Biochemist: The target is bacterial 6,7-dimethyl-8-ribityllumazine synthase: MAKVLQGRPRGEGVRVGIACARFNEFITKELLRGCVDELERHGVLPEAITVAWVPGSWELPLVCERLAASEAIDAVIALGCVIRGATAHFDYVAGEAAKGVAAASARTGKPVIFGVLTTDTIEQAVERAGTKAGNKGRDAAVAALEMVDLLEDLPE

The starting minibinder is: GEVELLKMSDEEIKELAKEFVKEQIDDDDEEELERRMELLFHALLYKREQGENNPEAFLEKFKEILNR

Predicted structure:
Amino acid sequence: MAKVLQGRPRGEGVRVGIACARFNEFITKELLRGCVDELERHGVLPEAITVAWVPGSWELPLVCERLAASEAIDAVIALGCVIRGATAHFDYVAGEAAKGVAAASARTGKPVIFGVLTTDTIEQAVERAGTKAGNKGRDAAVAALEMVDLLEDLPE
Amino acid sequence: GEVELLKMSDEEIKELAKEFVKEQIDDDDEEELERRMELLFHALLYKREQGENNPEAFLEKFKEILNR
Repeated sequence: MAKVLQGRPRGEGVRVGIACARFNEFITKELLRGCVDELERHGVLPEAITVAWVPGSWELPLVCERLAASEAIDAVIALGCVIRGATAHFDYVAGEAAKGVAAASARTGKPVIFGVLTTDTIEQAVERAGTKAGNKGRDAAVAALEMVDLLEDLPE
Repeated sequence: GEVELLKMSDEEIKELAKEFVKEQIDDDDEEELERRMELLFHALLYKREQGENNPEAFLEKFKEILNR
């Protein structure tokens, strides 16, 4: 029978860094609210959560890598909102944020969760910021905790 | 319709959002109501900044989002 490893989202003793983009703040503040609430519901202490605000999603990779490299941080969550058609920068910002967040995770060996909304419309962003379609920040919190737990069980 | 976002001040748009949410949603949770009004307010500001003058289609979609 195959050995199956699966993390559980347990927050006790976990220290989490959050990089949150200010661009489209009326959305990203809701992502942050959901993210922090979900972490706390799973046992992460308020004092174990570090939040860093950055100007936009372009700046997320730098801060995520710095947080993930810290011996005081077990997992990192990137939060942001990029809406197509808002500026000429959509493809660059969304793509570079995603690539940079993934690279930060690979380089540090820690979970760095991409909790950035990349949507075609403002309606889609609103739906995913704590209304009917849930909150991507909550989902990112659960994913971060699950990955911390999984990595502890993975063979070296 | 009657609503012309490009001719409205921030305060006028804020009042529009406030009245719209209160009229369309029967919710006793004051904090949740305030969050919904603030979301709509900023979404309308966003639409105005994109040059959209008539928000009617957007408001109908927003009503559906809030009531699901």

Structural biologist: Every structure and outcome here is a computational prediction, not a measurement.

Biochemist: Take A43S+F62Y. Binder Ala43 grazes target Phe26 and Ile122, while binder Phe62 rests on target Val126.

Structural biologist: This variant ranks better and becomes the incumbent. Ser43 also brushes Val126, Tyr62 keeps that contact, and binder Tyr46 gains target Phe26. The hydrophobic patch may fit more snugly, though neither swap can be credited alone.

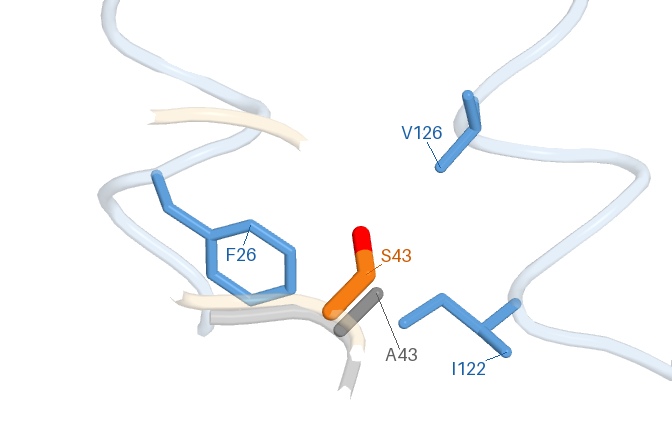
A43S near target Phe26, Ile122 and Val126, with the old side chain gray, the new orange and target residues blue. In every panel, a dashed line is a polar contact in that particular model; the discussion ignores those that don't recur across predictions.

Biochemist: What about E38K+K61H? Glu38 skims target Lys29; Lys61 lies against target Glu123 and forms a salt bridge with Glu127.

Structural biologist: It ranks far worse. Lys38 loses contact, and His61 trades the bridge for a hydrogen bond. Placing a positive charge near Lys29 while removing one near the glutamates probably hurts.

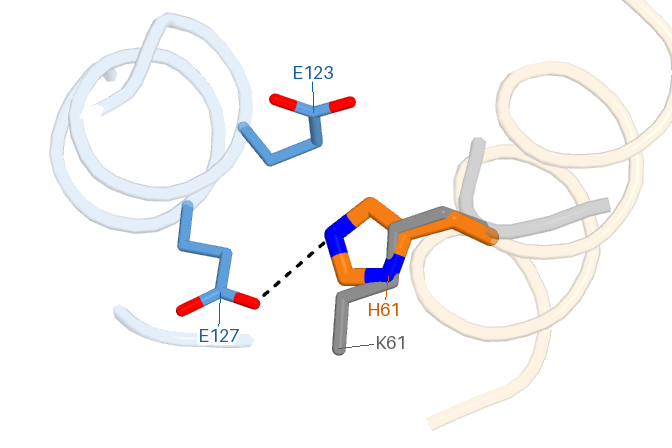
K61H beside target Glu123 and Glu127.

Biochemist: And E38A+Y46F? Besides Glu38, that changes Tyr46, which touches target Phe26, Ile83 and Ile122.

Structural biologist: The pair underperforms in silico. Ala38 reaches nothing, and Phe46 gains target Ala86 but loses Phe26. The missing acid or the missing hydroxyl could be responsible.

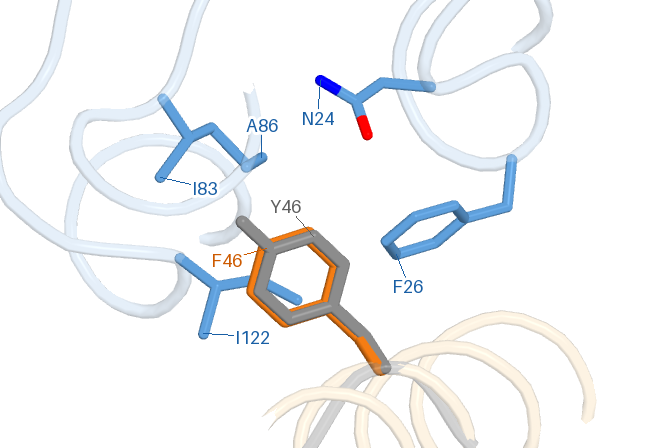
Y46F among target Asn24, Phe26, Ile83, Ala86 and Ile122.

Biochemist: How does K22R+E38D fare? Lys22, in the binder's first helix, is off the interface; Glu38 still just skims target Lys29.

Structural biologist: It comes out ahead in the prediction and is the new incumbent. Arg22 stays clear, but Asp38 forms a salt bridge with Lys29, perhaps because the shorter acid is better placed. Binder Asp27 and Glu32 also engage target Lys132, and Glu32 hydrogen-bonds to Thr131.

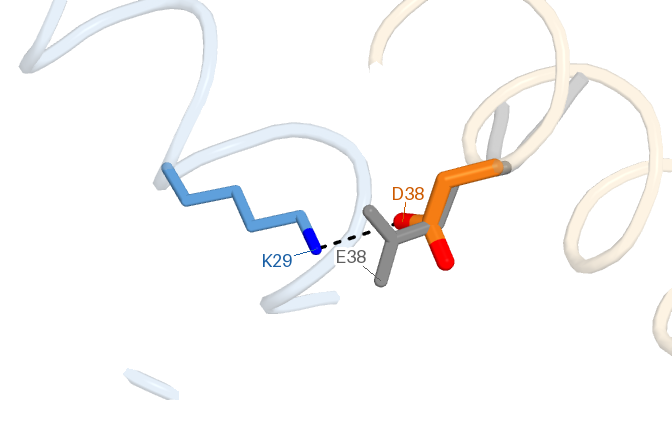
E38D beside target Lys29.

Biochemist: Consider R35L+D38H+Y46A+Y62L. Arg35 sits against target Arg33 despite their like charges, Asp38 pairs with Lys29, and the tyrosines cover the hydrophobic patch.

Structural biologist: That ranks far worse, with no reliable placement on the target. Removing two aromatic rings and a salt bridge together is probably too much.

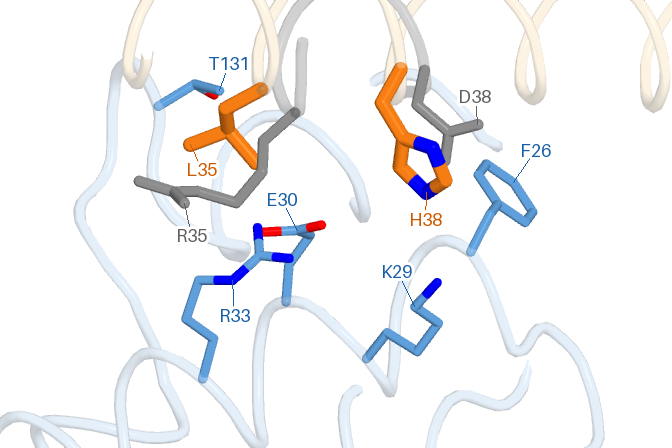
R35L and D38H near target Phe26, Lys29, Glu30, Arg33 and Thr131.

Biochemist: What of R36K+D38W? Arg36 hydrogen-bonds to target Thr131 near Lys132, and Asp38 has its bridge.

Structural biologist: The variant comes out behind. Neither new residue holds a contact, and binder Asp27 and Glu32 disengage. Binder Arg35 gains a bridge to target Glu30, apparently too little compensation.

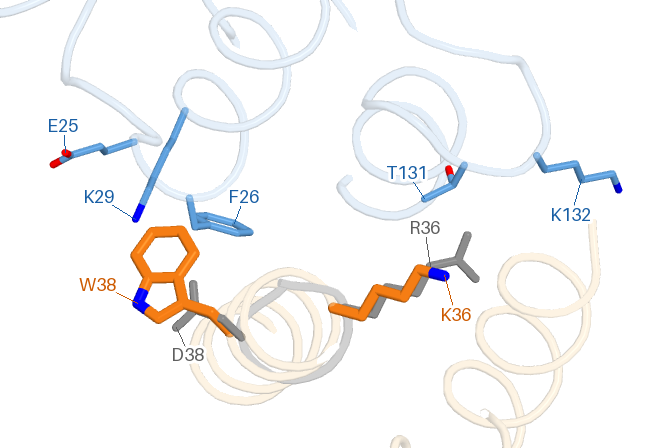
R36K and D38W near target Glu25, Phe26, Lys29, Thr131 and Lys132.

Biochemist: And H42Q+L66M? His42 leans on target Phe26, while Leu66 has no lasting partner.

Structural biologist: The ranking is about level, so the incumbent stays. Gln42 keeps Phe26 and Met66 reaches target Thr131, but binder Glu32 loses its contacts and Lys61 loses some with target Glu127. Gains and losses may cancel.

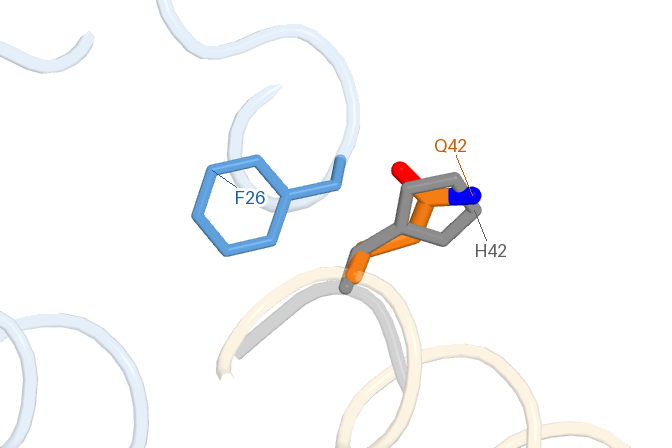
H42Q against target Phe26.

Biochemist: Take E32M+Y46H. Glu32 contacts target Thr131 and Lys132; Tyr46 spans Phe26, Ile83 and Ile122.

Structural biologist: It underperforms by a wide margin. Met32 touches nothing, His46 retains only Ile122, and binder Asp27 loses its bridge. A smaller, more polar ring likely covers that greasy surface poorly.

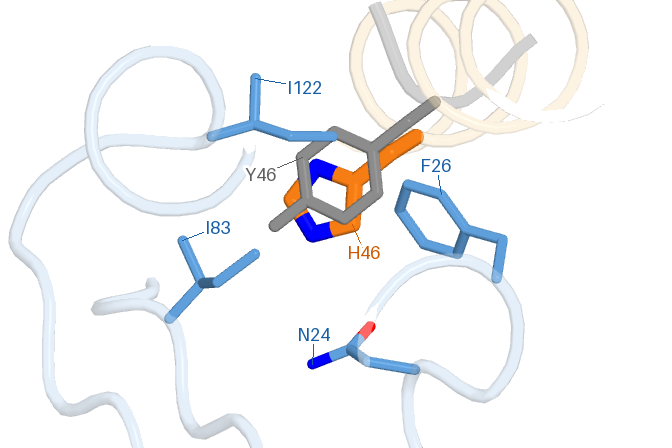
Y46H among target Asn24, Phe26, Ile83 and Ile122.

Biochemist: What about R35K+I65M? Arg35 neighbors target Arg33, and Ile65 rests on target Val126 and Glu127.

Structural biologist: This ranks worse. Lys35 retains the like-charge pairing, and Met65 adds target Glu123 and Lys132. Binder Asp27 and Glu32 lose their contacts, though, which may outweigh methionine's longer reach.

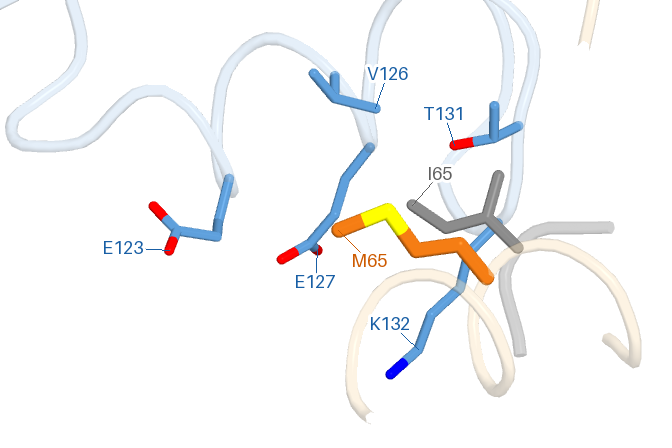
I65M near target Glu123, Val126, Glu127, Thr131 and Lys132.

Biochemist: And R35D+Y46I, replacing the arginine beside target Arg33 and the tyrosine across the hydrophobic patch?

Structural biologist: The prediction puts it far behind. Asp35 meets another like charge, target Glu30, while Ile46 keeps only Phe26, and binder contacts with Lys132 drop away. Hydrophobicity without the ring's reach seems insufficient at 46.

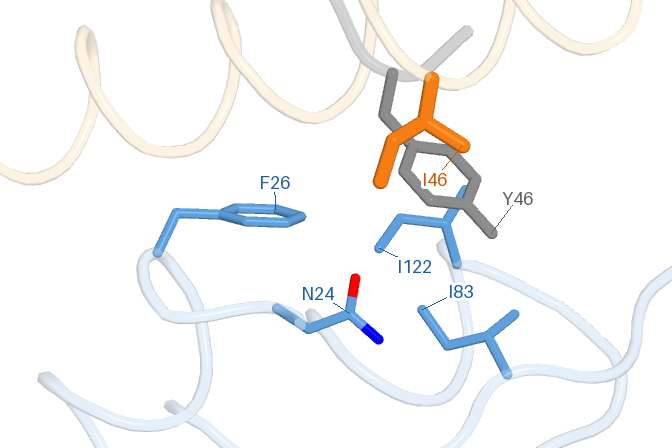
Y46I among target Asn24, Phe26, Ile83 and Ile122.

Biochemist: Consider E32Y+K47R. Glu32 hydrogen-bonds to target Thr131 and touches Lys132; Lys47 bridges to target Glu123.

Structural biologist: It underperforms. Tyr32 keeps only Lys132, yet Arg47 preserves the bridge, and binder Arg35 and Arg36 gain target Glu30 and Gly130, respectively. The contacts don't clearly explain the drop.

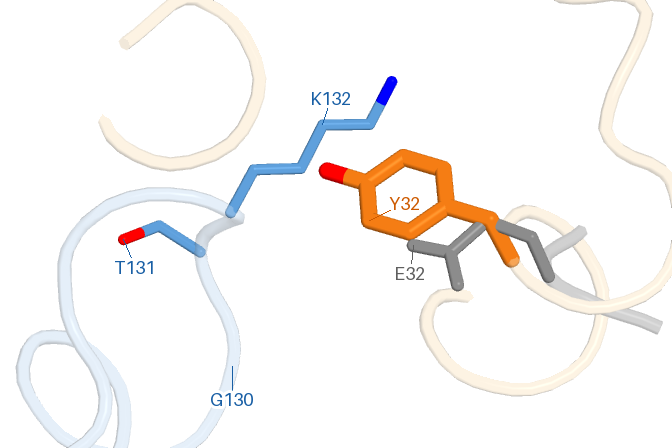
E32Y near target Gly130, Thr131 and Lys132.

Biochemist: How about E32S+L39Q? That changes Glu32 again, plus Leu39, which nestles against target Phe26 and Val126.

Structural biologist: It ranks far worse, and no dependable binding arrangement emerges. A polar amide between two hydrophobic side chains is a plausible cause, although Ser32 may contribute.

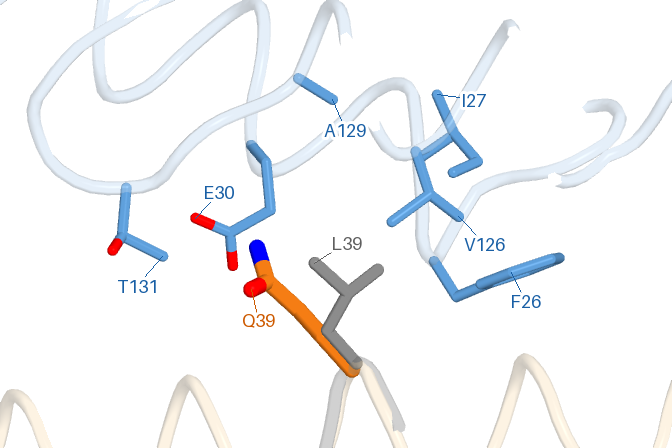
L39Q, with the variant overlaid on the earlier design's pose, near target Phe26, Ile27, Glu30, Val126, Ala129 and Thr131.

Biochemist: And E30P+L66M? Neither binder Glu30 nor Leu66 has a consistent target partner.

Structural biologist: This outperforms the incumbent in silico and replaces it. Met66 touches target Gly130, whose backbone hydrogen-bonds to binder Arg36, while binder Glu32 lets go. Pro30 makes no contact but might steady the start of the second helix. Since L66M brought no net gain alongside H42Q, its share is uncertain.

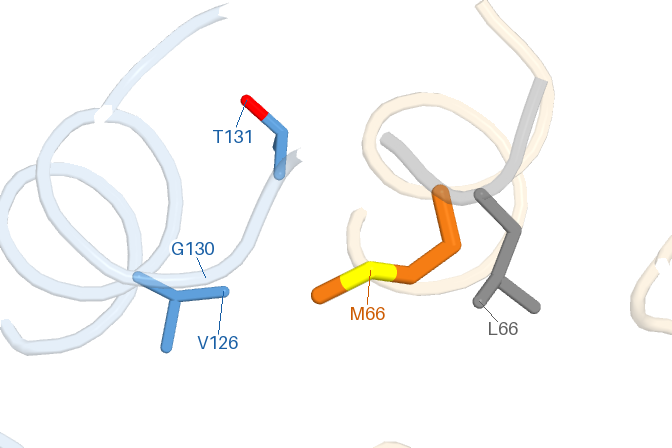
L66M near target Val126, Gly130 and Thr131.

Biochemist: What of F20W+H42Q? Phe20 is off the interface, and His42 leans on target Phe26.

Structural biologist: The pair comes out behind. Trp20 makes no target contact and Gln42 keeps Phe26, so the interface offers no explanation. Tryptophan might crowd the binder's own fold.

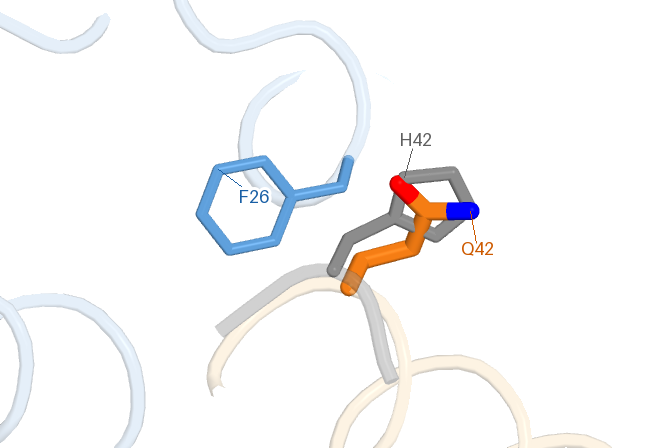
H42Q beside target Phe26.

Biochemist: Take L16F+K18E+K47L+N53S. Only Lys47 contacts the target, touching Ile122 and bridging to Glu123.

Structural biologist: It ranks better, and all four swaps enter the incumbent. Leu47 just grazes Ile122 and the other three stay clear, but binder Phe58 gains target Ile122 and Val126. Improved hydrophobic packing may outweigh the lost bridge.

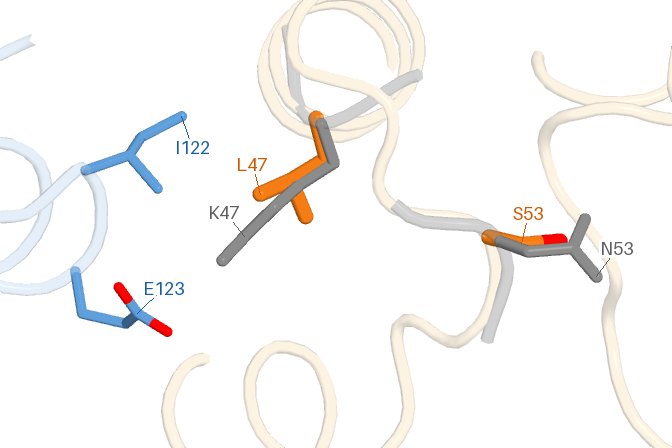
K47L and N53S, shown with target Ile122 and Glu123.

Biochemist: And S43L+Y46M+L47M+K61H? Ser43 brushes target Phe26, Ile122 and Val126, Tyr46 spans its patch, Leu47 grazes Ile122, and Lys61 touches Glu123.

Structural biologist: It falls far behind in the prediction, without a trustworthy docked position. Leu43 may crowd a tight spot while Met46 removes the ring, but the causes cannot be separated.

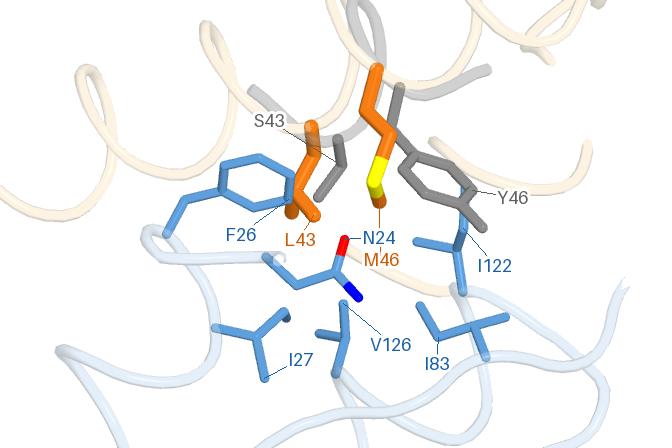
Y46M and S43L among target Asn24, Phe26, Ile27, Ile83, Ile122 and Val126.

Biochemist: Which design is best overall?

Structural biologist: The one carrying A43S+F62Y, K22R+E38D, E30P+L66M and L16F+K18E+K47L+N53S. It ranks far better than the start, with a confidently predicted interface.

Its sequence is: GEVELLKMSDEEIKEFAEEFVREQIDDDDPEELERRMDLLFHSLLYLREQGESNPEAFLEKYKEIMNR

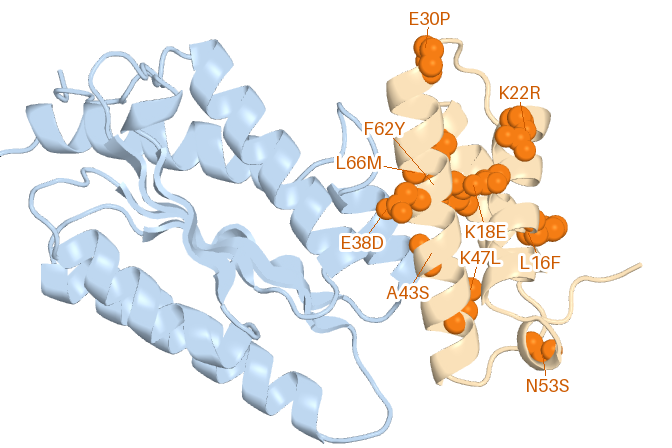
The whole final complex, with the target pale blue, the binder pale orange and side chains differing from the start as orange spheres.

Biochemist: So what does this target want from a binder?

Structural biologist: The predictions favor covering target Phe26, Ile83, Ile122 and Val126 with binder Leu39, Tyr46, Phe58 and Tyr62, helped by His42 and a small residue at 43. Around that patch, they favor Asp38 opposite target Lys29, Lys61 beside Glu123, Ile65 and Arg68 against Glu127, and Met66 by Gly130. Binder Lys47's bridge and Glu32's contacts appear dispensable.

They disfavor replacing Tyr46, removing the acid at 38, putting a polar residue at 39 or bulk at 43, and histidine at 61. Each of those swaps comes with others, so the recurring patterns at 38 and 46 are the firmest guide.